The target was coenzyme PQQ synthesis protein D (PqqD) from Demequina.

Target sequence: MIPDDALVTATWDDLIERDGQALALSGNDVSLLSELATAAVLFCAEGDATVSAIAAHLEELFGAPEGADTSAAVREVLTTLQNRGVVSITG

Starting antibody Fv, with heavy chain (HC) and light chain (LC) each numbered sequentially: VH: QVQLQQPGAELVKPGASVRLSCKASGYTPKSYSMYWVRQRPGQGLQSIGGILTYLDSINFNERFKTKATLTVDKSSSIAYLQLNSLTSEDSAVYYCTRYQVTLGGAIYDYWGQGTLVTVSA VL: DIQMTQTTSSLSASLGDRVTISCRASQDVYNYLNWYQQKPDGTVKLLIYYASNLESGVSSRFSGSGSGTDYSLTIKNLEQEDIATYFCQQSLFGKWTFGGGTKLEIK

Modelled complex:
């Protein structure tokens, strides 16, 4: 499990955003990002951020789903992004 | 419980305008977007457009850009769809629905019961 | 705009049957594809999101599959409460479109 204080760093090479979604280039891979993933990536582009800071930002933007653990959803998004080379998680 | 409350029916004359309301309750809305969907009699669902609060933008289906106006009163949590220059072809049920972002993208997770708009002389 | 096609507009089946409803997109939607149920009284409910994820509180008799341009909703062990119209909807890039719907009736 990724800790709340783990640091997330943007590692994509290029990013094109349209209407709340983005295409991210990392190496030879192009990834189509969901709205949630796009917002997370854009937040990290302004500077390294902790998992908890990203979760707070996403909750401010989209609200919390009823009964949902926002931090768990964010960790799943960040894991997928790391596997695609779009972010790096240290901690 | 999340609820989107809409009036049940509106009877309007051709050429008039109508403003449909959608009151959100049961959650603390800060940045939730609201979309509108039309269903003509015997037809399917057609997205009209919505307000994306996190982008400070309005997203329209192109065919509705001149027919419809979308606004939101954040202090009262009421979204509005105004329909202009009504004709009989605008007679339909109009739903409001909450835009929600998930791990798998965006969804319409809660729906109002719809307002039946009847355009009749 | 991405066009969503449900070629079967009406489908009759028996209680206990398994049915599959098809949806085709005019271009790849990368699994950004949702399914909704509209009951005869007009009530609309999300069933499936991101092609195959079951929404909370939805019966496991419903499942979604597909990729690229071709997607399906499967309903097994049909029950009377499944009488409804089923719509697919693509959720790509903010300009969403619905399929035409498939009306399911129990004979």
């Amino acid at each position: 499990m990724i800790p709340d204080d783990a640091l997330v760093t943007a590692t994509w090479d290029d990013l094109i955003e349209r209407d709340g979604q983005a295409l991210a280039l990392s190496g030879n891979d192009v990834s189509l990002l969901s709205e949630l993933a796009t917002a997370a990536v854009l937040f990290c582009a302004e500077g390294d951020a902790t998992v908890s800071a990203i979760a707070a930002h996403l909750e401010e933007l989209f609200g919390a789903p009823e009964g949902a653990d926002t931090s768990a959803a964010v960790r799943e998004v960040l894991t997928t992004l790391q596997n695609r080379g779009v972010v790096s998680i240290t901690g | 419980q999340v609820q989107l409350q809409q009036p049940g029916a509106e009877l309007v004359k051709p050429g008039a305008s109508v403003r449909l309301s959608c009151k959100a309750s049961g959650y603390t809305p800060k940045s939730y977007s609201m979309y509108w969907v039309r269903q003509r009699p015997g037809q399917g669902l057609q997205s009209i457009g919505g307000i994306l609060t996190y982008l400070d933008s309005i997203n329209f289906n192109e065919r509705f850009k001149t027919k419809a106006t979308l606004t939101v009163d954040k202090s009262s949590s009421i979204a509005y769809l105004q329909l202009n220059s009504l004709t009989s072809e605008d007679s339909a049920v109009y739903y409001c629905t909450r835009y929600q972002v998930t791990l798998g993208g965006a969804i319409y997770d809660y729906w109002g019961q719809g307002t039946l708009v009847t355009v009749s002389a | 705009d991405i066009q969503m096609t449900q070629t079967t507009s009406s489908l009759s089946a028996s209680l206990g049957d398994r049915v599959t409803i098809s949806c085709r997109a005019s271009q790849d939607v990368y699994n950004y594809l949702n399914w909704y149920q509209q009951k005869p009284d007009g009530t609309v409910k999300l069933l499936i999101y991101y092609a195959s994820n079951l929404e909370s509180g939805v019966s496991s008799r419903f499942s979604g599959s597909g990729s690229g341009t071709d997607y399906s909703l499967t309903i097994k062990n049909l029950e009377q409460e499944d009488i409804a119209t089923y719509f697919c909807q693509q959720s790509l890039f903010g300009k969403w479109t619905f399929g035409g719907g498939t009306k399911l009736e129990i004979k």

All structures and binding effects here are model predictions, and experiments might show something different.

## Round 1: LC position 92

LC Leu92 to Val likely favored complex formation, and the variant became the running best. In CDR-L3, leucine had only grazed target Gln21 and Leu32, whereas valine packed against Leu32. Nearby, LC Tyr32 gained a hydrogen bond to the backbone of target Leu32, and LC Phe93 reached target Leu23. The shorter side chain may have let its neighbors settle closer to this hydrophobic patch.

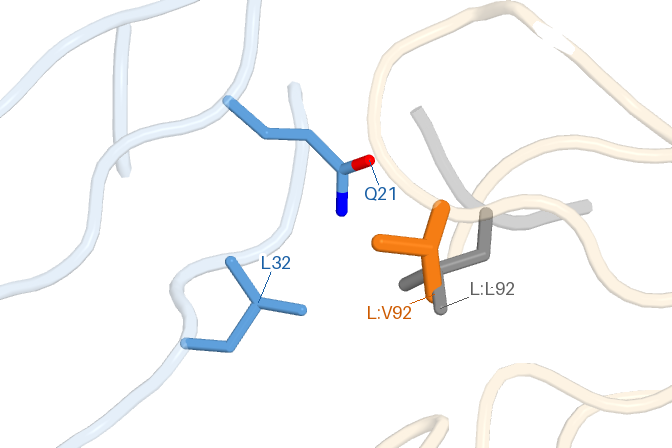
LC Leu92 to Val beside target Gln21 and Leu32, with the old side chain gray, the new one orange and target residues blue. Here and below, any dashes link polar atoms that lie close in one sampled model; a bond that most other predictions lack is treated as absent in the text.

## Round 2: HC position 33

For HC Ser33 to Arg, the prediction was binding greatly weakened relative to the running best. This CDR-H1 serine had made no lasting contact with the target, and with arginine the complex could not be modeled reliably. A long, charged side chain may have been hard to accommodate, but there were no dependable new contacts to confirm that.

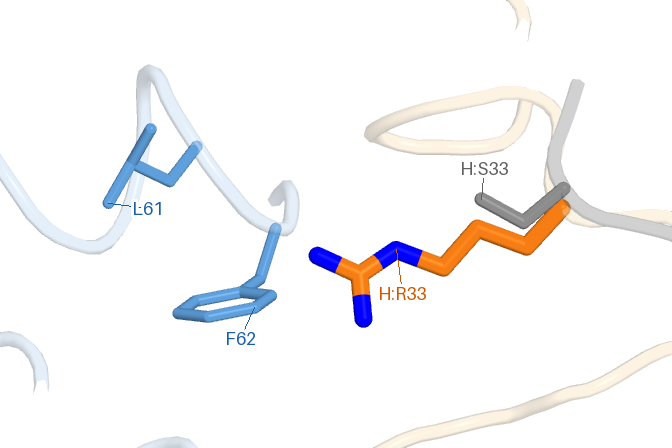
HC Ser33 to Arg, laid onto the earlier pose, with target Leu61 and Phe62.

## Round 3: LC position 30

LC Tyr30 to Glu was evaluated next, and the result was a far looser predicted binder than the running best. The CDR-L1 tyrosine had rested against target Leu32, while the glutamate variant had no trustworthy placement on the target. An aromatic ring can cover a leucine and shield it from water, a job for which a carboxylate is poorly suited.

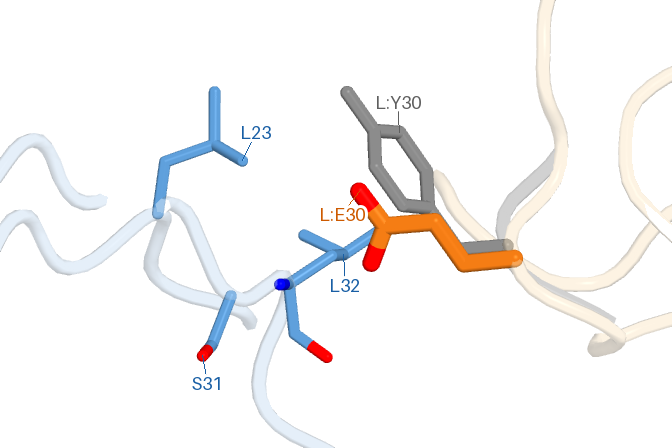
LC Tyr30 to Glu, laid onto the earlier pose, with target Leu23, Ser31 and Leu32.

## Round 4: LC position 91

With LC Ser91 to Asp present, the binder's hold was predicted to tighten, and this substitution joined LC Val92 in the running best. The CDR-L3 serine had brushed target Gln21 and Glu35, and aspartate brushed only Gln21, so local contacts did not explain the gain.

Elsewhere, LC Tyr32 stopped packing against target Ser34, but in CDR-H3, HC Thr102 gained target Pro65 and HC Leu103 gained target Leu58 and Glu59. The benefit may have come indirectly, through the seating of that loop.

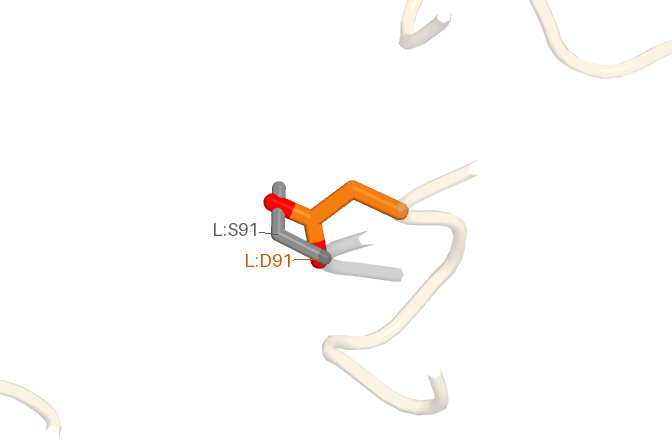
LC Ser91 to Asp, with no target residue close enough to be drawn.

## Round 5: HC position 59

The HC Asn59 to Arg mutant was expected to bind far less avidly than the running best. Asparagine in CDR-H2 had scarcely reached target Asp19, while arginine packed against it and formed a salt bridge. However, HC Thr102 lost target Pro65, and HC Leu103 lost target Glu59 and Ala64. An exposed salt bridge often earns little, because water already solvates both charges, and this one apparently could not offset the disturbance to CDR-H3.

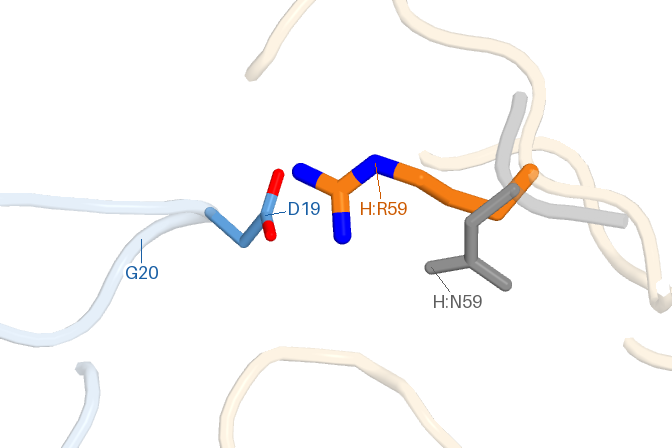
HC Asn59 to Arg near target Asp19 and Gly20, with the old binder laid onto the new pose.

## Round 6: HC positions 54 and 55

Together, HC Tyr54 to Val and HC Leu55 to Lys likely disfavored complex formation, by a wide margin. In CDR-H2, tyrosine had spanned target Glu35 and Phe62, but valine reached only Phe62. Lysine lay against target Asp19 as leucine had, without forming a salt bridge, and HC Leu103 lost target Ala64. Losing the broad ring was a plausible cost, although neither substitution was tested alone.

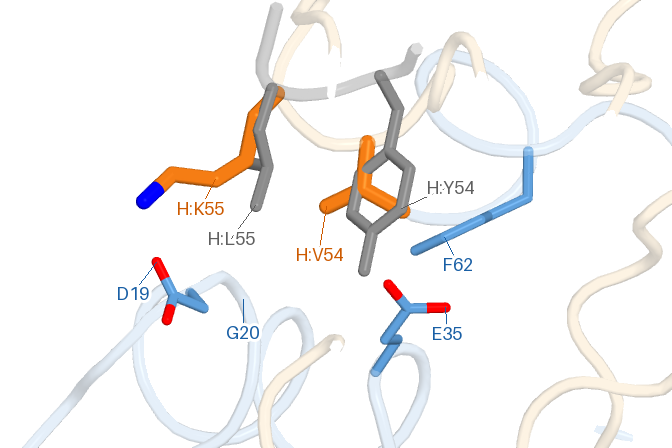
HC Tyr54 to Val and HC Leu55 to Lys, with target Asp19, Gly20, Glu35 and Phe62.

## Round 7: HC position 55

For HC Leu55 to Phe, predicted binding fell far below that of the running best. Phenylalanine met target Gly20 where leucine had met Asp19, and the binder moved on the target. HC Thr102 and Leu103 lost the contacts they had gained in round 4. The larger, more rigid side chain probably fitted this target loop only at the expense of packing elsewhere.

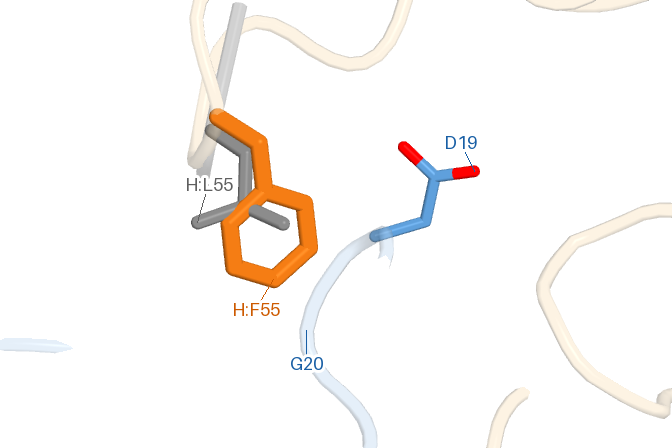
HC Leu55 to Phe beside target Asp19 and Gly20.

## Round 8: LC position 30

LC Tyr30 to Glu was evaluated again, now on the running best from round 4, and gave a much looser predicted binder. Here the tyrosine had covered target Leu23, Val30 and Leu32, three nonpolar side chains on the target's strands. With glutamate, no reliable complex emerged, again suggesting that this patch needed a hydrophobic partner.

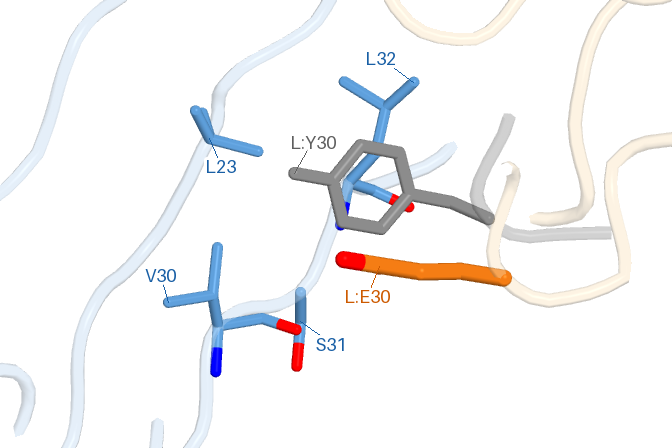
LC Tyr30 to Glu, laid onto the earlier pose, with target Leu23, Val30, Ser31 and Leu32.

## Round 9: HC position 30

With HC Lys30 to His in place, the hold on the target was expected to loosen. The CDR-H1 lysine had hydrogen-bonded to the backbone of target Glu60 and packed against Glu60, Phe62 and Gly63, at the end of a helix. Histidine kept the bond but lost the packing on Glu60, and HC Leu103 traded target Ala64 for Pro65. Lysine's reach and positive charge may have better suited this acidic helix end, with its exposed backbone carbonyls.

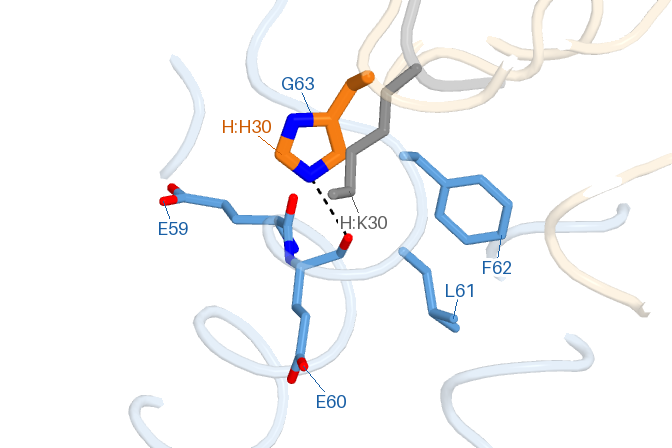
HC Lys30 to His beside target residues Glu59 through Gly63.

## Round 10: HC position 31

The HC Ser31 to Pro mutant was predicted to bind less avidly than the running best. Both residues packed against target Phe62, so the direct contact explained little. HC Arg98 gained a salt bridge with target Glu66, but HC Thr102 lost target Pro65, and HC Leu103 exchanged target Leu58 and Glu59 for Ala73. Proline restricts the backbone and may have reshaped CDR-H1 enough to unsettle neighboring CDR-H3.

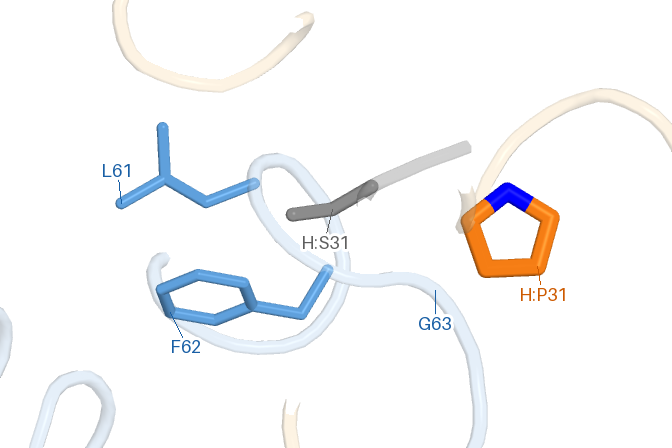
HC Ser31 to Pro beside target Leu61, Phe62 and Gly63.

## Round 11: HC position 103 and LC position 30

Combining HC Leu103 to Ser with LC Tyr30 to Trp likely disfavored complex formation. Leucine had nestled among target Leu58, Glu59, Ala64 and Thr70, with a backbone-to-backbone hydrogen bond to Gly63. In an altered pose, serine gave up all of these and hydrogen-bonded to target Glu76 instead. Tryptophan kept the tyrosine's partners and added target Ser31. Loss of the leucine anchor seemed the likelier cause, but the pairing left each substitution's effect unresolved.

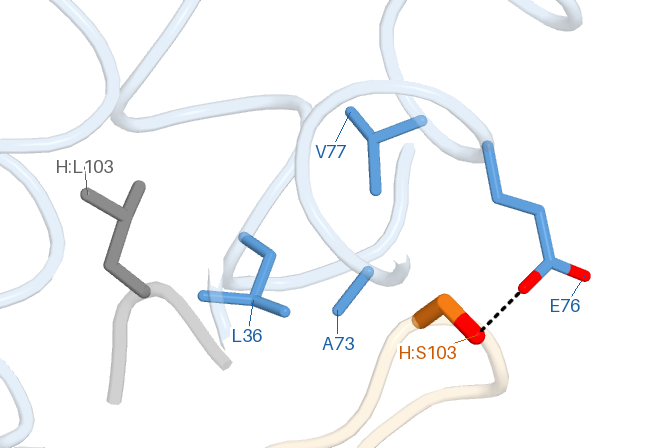
HC Leu103 to Ser with target Leu36, Ala73, Glu76 and Val77, the old binder laid onto the new pose.

## Round 12: HC position 30

For HC Lys30 to Phe, the prediction was a sharp weakening relative to the running best. Phenylalanine retained only the contact with target Gly63, the binder shifted, and the CDR-H3 contacts with target Leu58, Glu59 and Pro65 disappeared. Its side chain cannot donate a hydrogen bond, which may explain why it fared worse than histidine, which had kept the bond to target Glu60.

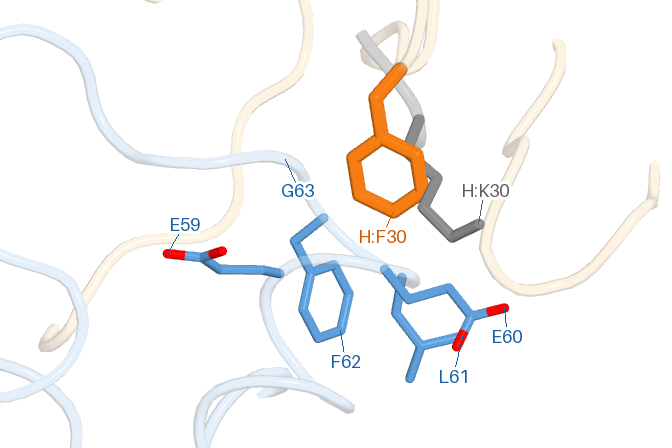
HC Lys30 to Phe beside target residues Glu59 through Gly63.

## Round 13: HC positions 103 and 104

HC Leu103 to Ile and HC Gly104 to Thr were evaluated together, and the result was a tighter predicted binder that became the running best. Isoleucine preserved all of leucine's contacts, including the backbone hydrogen bond, and added packing against target Gly63 and Val74. Glycine had only skimmed target Pro65 and Ala68, whereas threonine packed against Ala73. The two beta-branched residues may have filled the space between the target's helices better and stiffened CDR-H3, though neither could be credited alone.

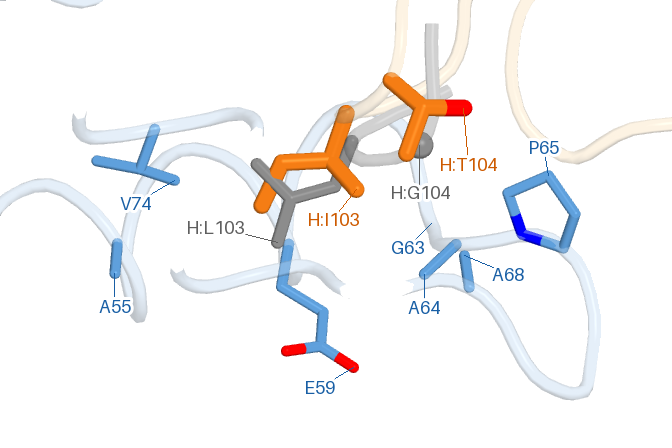
HC Leu103 to Ile and HC Gly104 to Thr, with target Ala55, Glu59, Gly63, Ala64, Pro65, Ala68 and Val74.

## Round 14: HC position 33

With HC Ser33 to Arg introduced into this newer design, the predicted hold loosened. Where serine had no regular partner, arginine formed salt bridges with target Asp19 and Glu35 and a hydrogen bond to the Asp19 backbone. Meanwhile, HC Leu52 and Leu55 lost target Asp19, and HC Lys30 lost target Phe62, although HC Tyr54 gained target Leu61. The decline was milder than in round 2, but arginine's bulk apparently cost more than its charge earned.

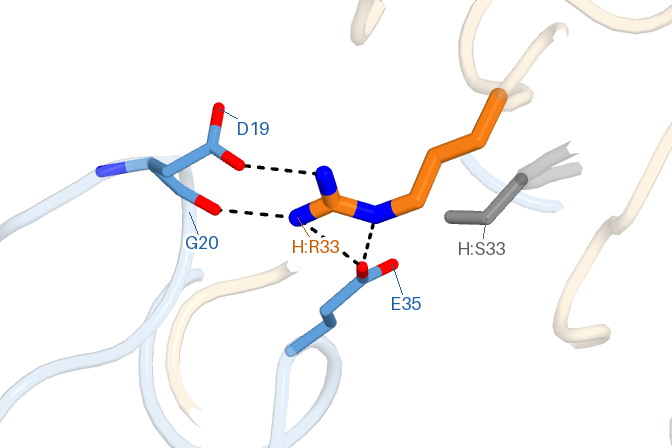
HC Ser33 to Arg with target Asp19, Gly20 and Glu35.

## Round 15: LC positions 30 and 55

The mutant carrying LC Tyr30 to Glu and LC Glu55 to Gln was expected to bind far less avidly than the running best. Glutamate at position 30 kept none of the tyrosine's contacts with target Leu23, Val30 and Leu32, and HC Lys30 lost its hydrogen bond to target Glu60. LC position 55, in CDR-L2, had no consistent target contact before or after. Rounds 3 and 8 pointed to the tyrosine's replacement as the main cause.

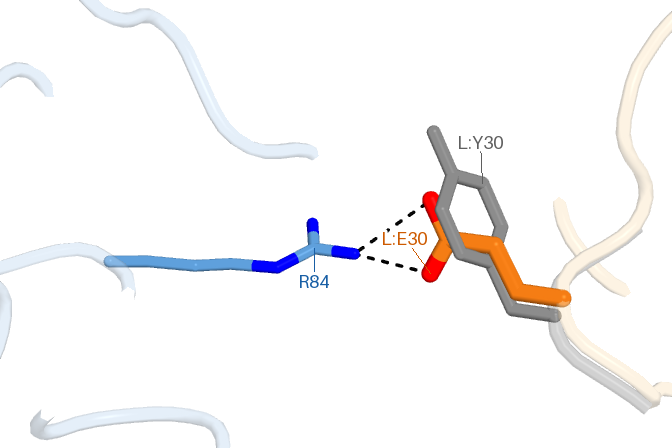
LC Tyr30 to Glu with target Arg84, the old binder laid onto the new pose.

## What the predictions favored

The best design overall came from round 13 and carried LC Leu92 to Val, LC Ser91 to Asp, HC Leu103 to Ile and HC Gly104 to Thr. Its interface was modeled with confidence, and its predicted binding was far better than that of the starting design.

Final sequence: VH: QVQLQQPGAELVKPGASVRLSCKASGYTPKSYSMYWVRQRPGQGLQSIGGILTYLDSINFNERFKTKATLTVDKSSSIAYLQLNSLTSEDSAVYYCTRYQVTITGAIYDYWGQGTLVTVSA VL: DIQMTQTTSSLSASLGDRVTISCRASQDVYNYLNWYQQKPDGTVKLLIYYASNLESGVSSRFSGSGSGTDYSLTIKNLEQEDIATYFCQQDVFGKWTFGGGTKLEIK

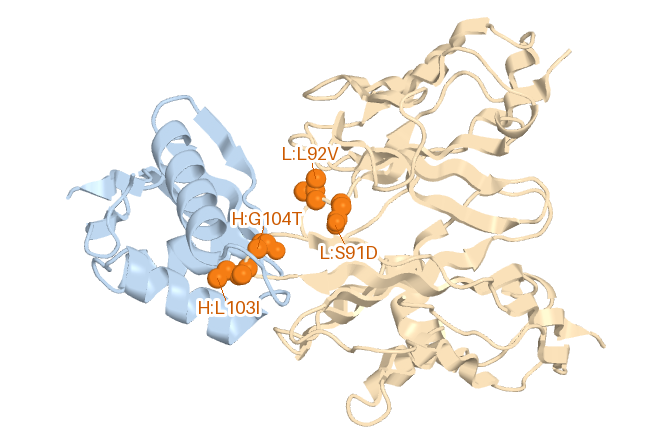
The whole final complex, with the target pale blue, the binder pale orange and side chains that differ from the start as orange spheres.

The predictions favored hydrophobic cover on two parts of PqqD. On the strands, target Leu23, Val30 and Leu32 suited an aromatic residue at LC position 30, supported by compact LC Val92 and the rings of LC Tyr32 and Phe93. Between the helices, target Leu58, Thr70 and Val74 suited a branched aliphatic residue at HC position 103, with its backbone bonded to target Gly63 and with HC Thr102 and Thr104 on either side. LC Asp91 was also favored, apparently indirectly.

Between these sites, the best design kept a long hydrogen-bond donor, HC Lys30, at the backbone of target Glu60, a ring at HC Tyr54 across target Glu35 and Phe62, and HC Leu55 against target Asp19.

The predictions argued against glutamate at LC position 30, proline at HC position 31, and phenylalanine at HC position 30 or 55. They also disfavored arginine at HC positions 33 and 59, even when it reached the target's acidic residues. On this surface, a new salt bridge was not predicted to repay the packing lost along with it.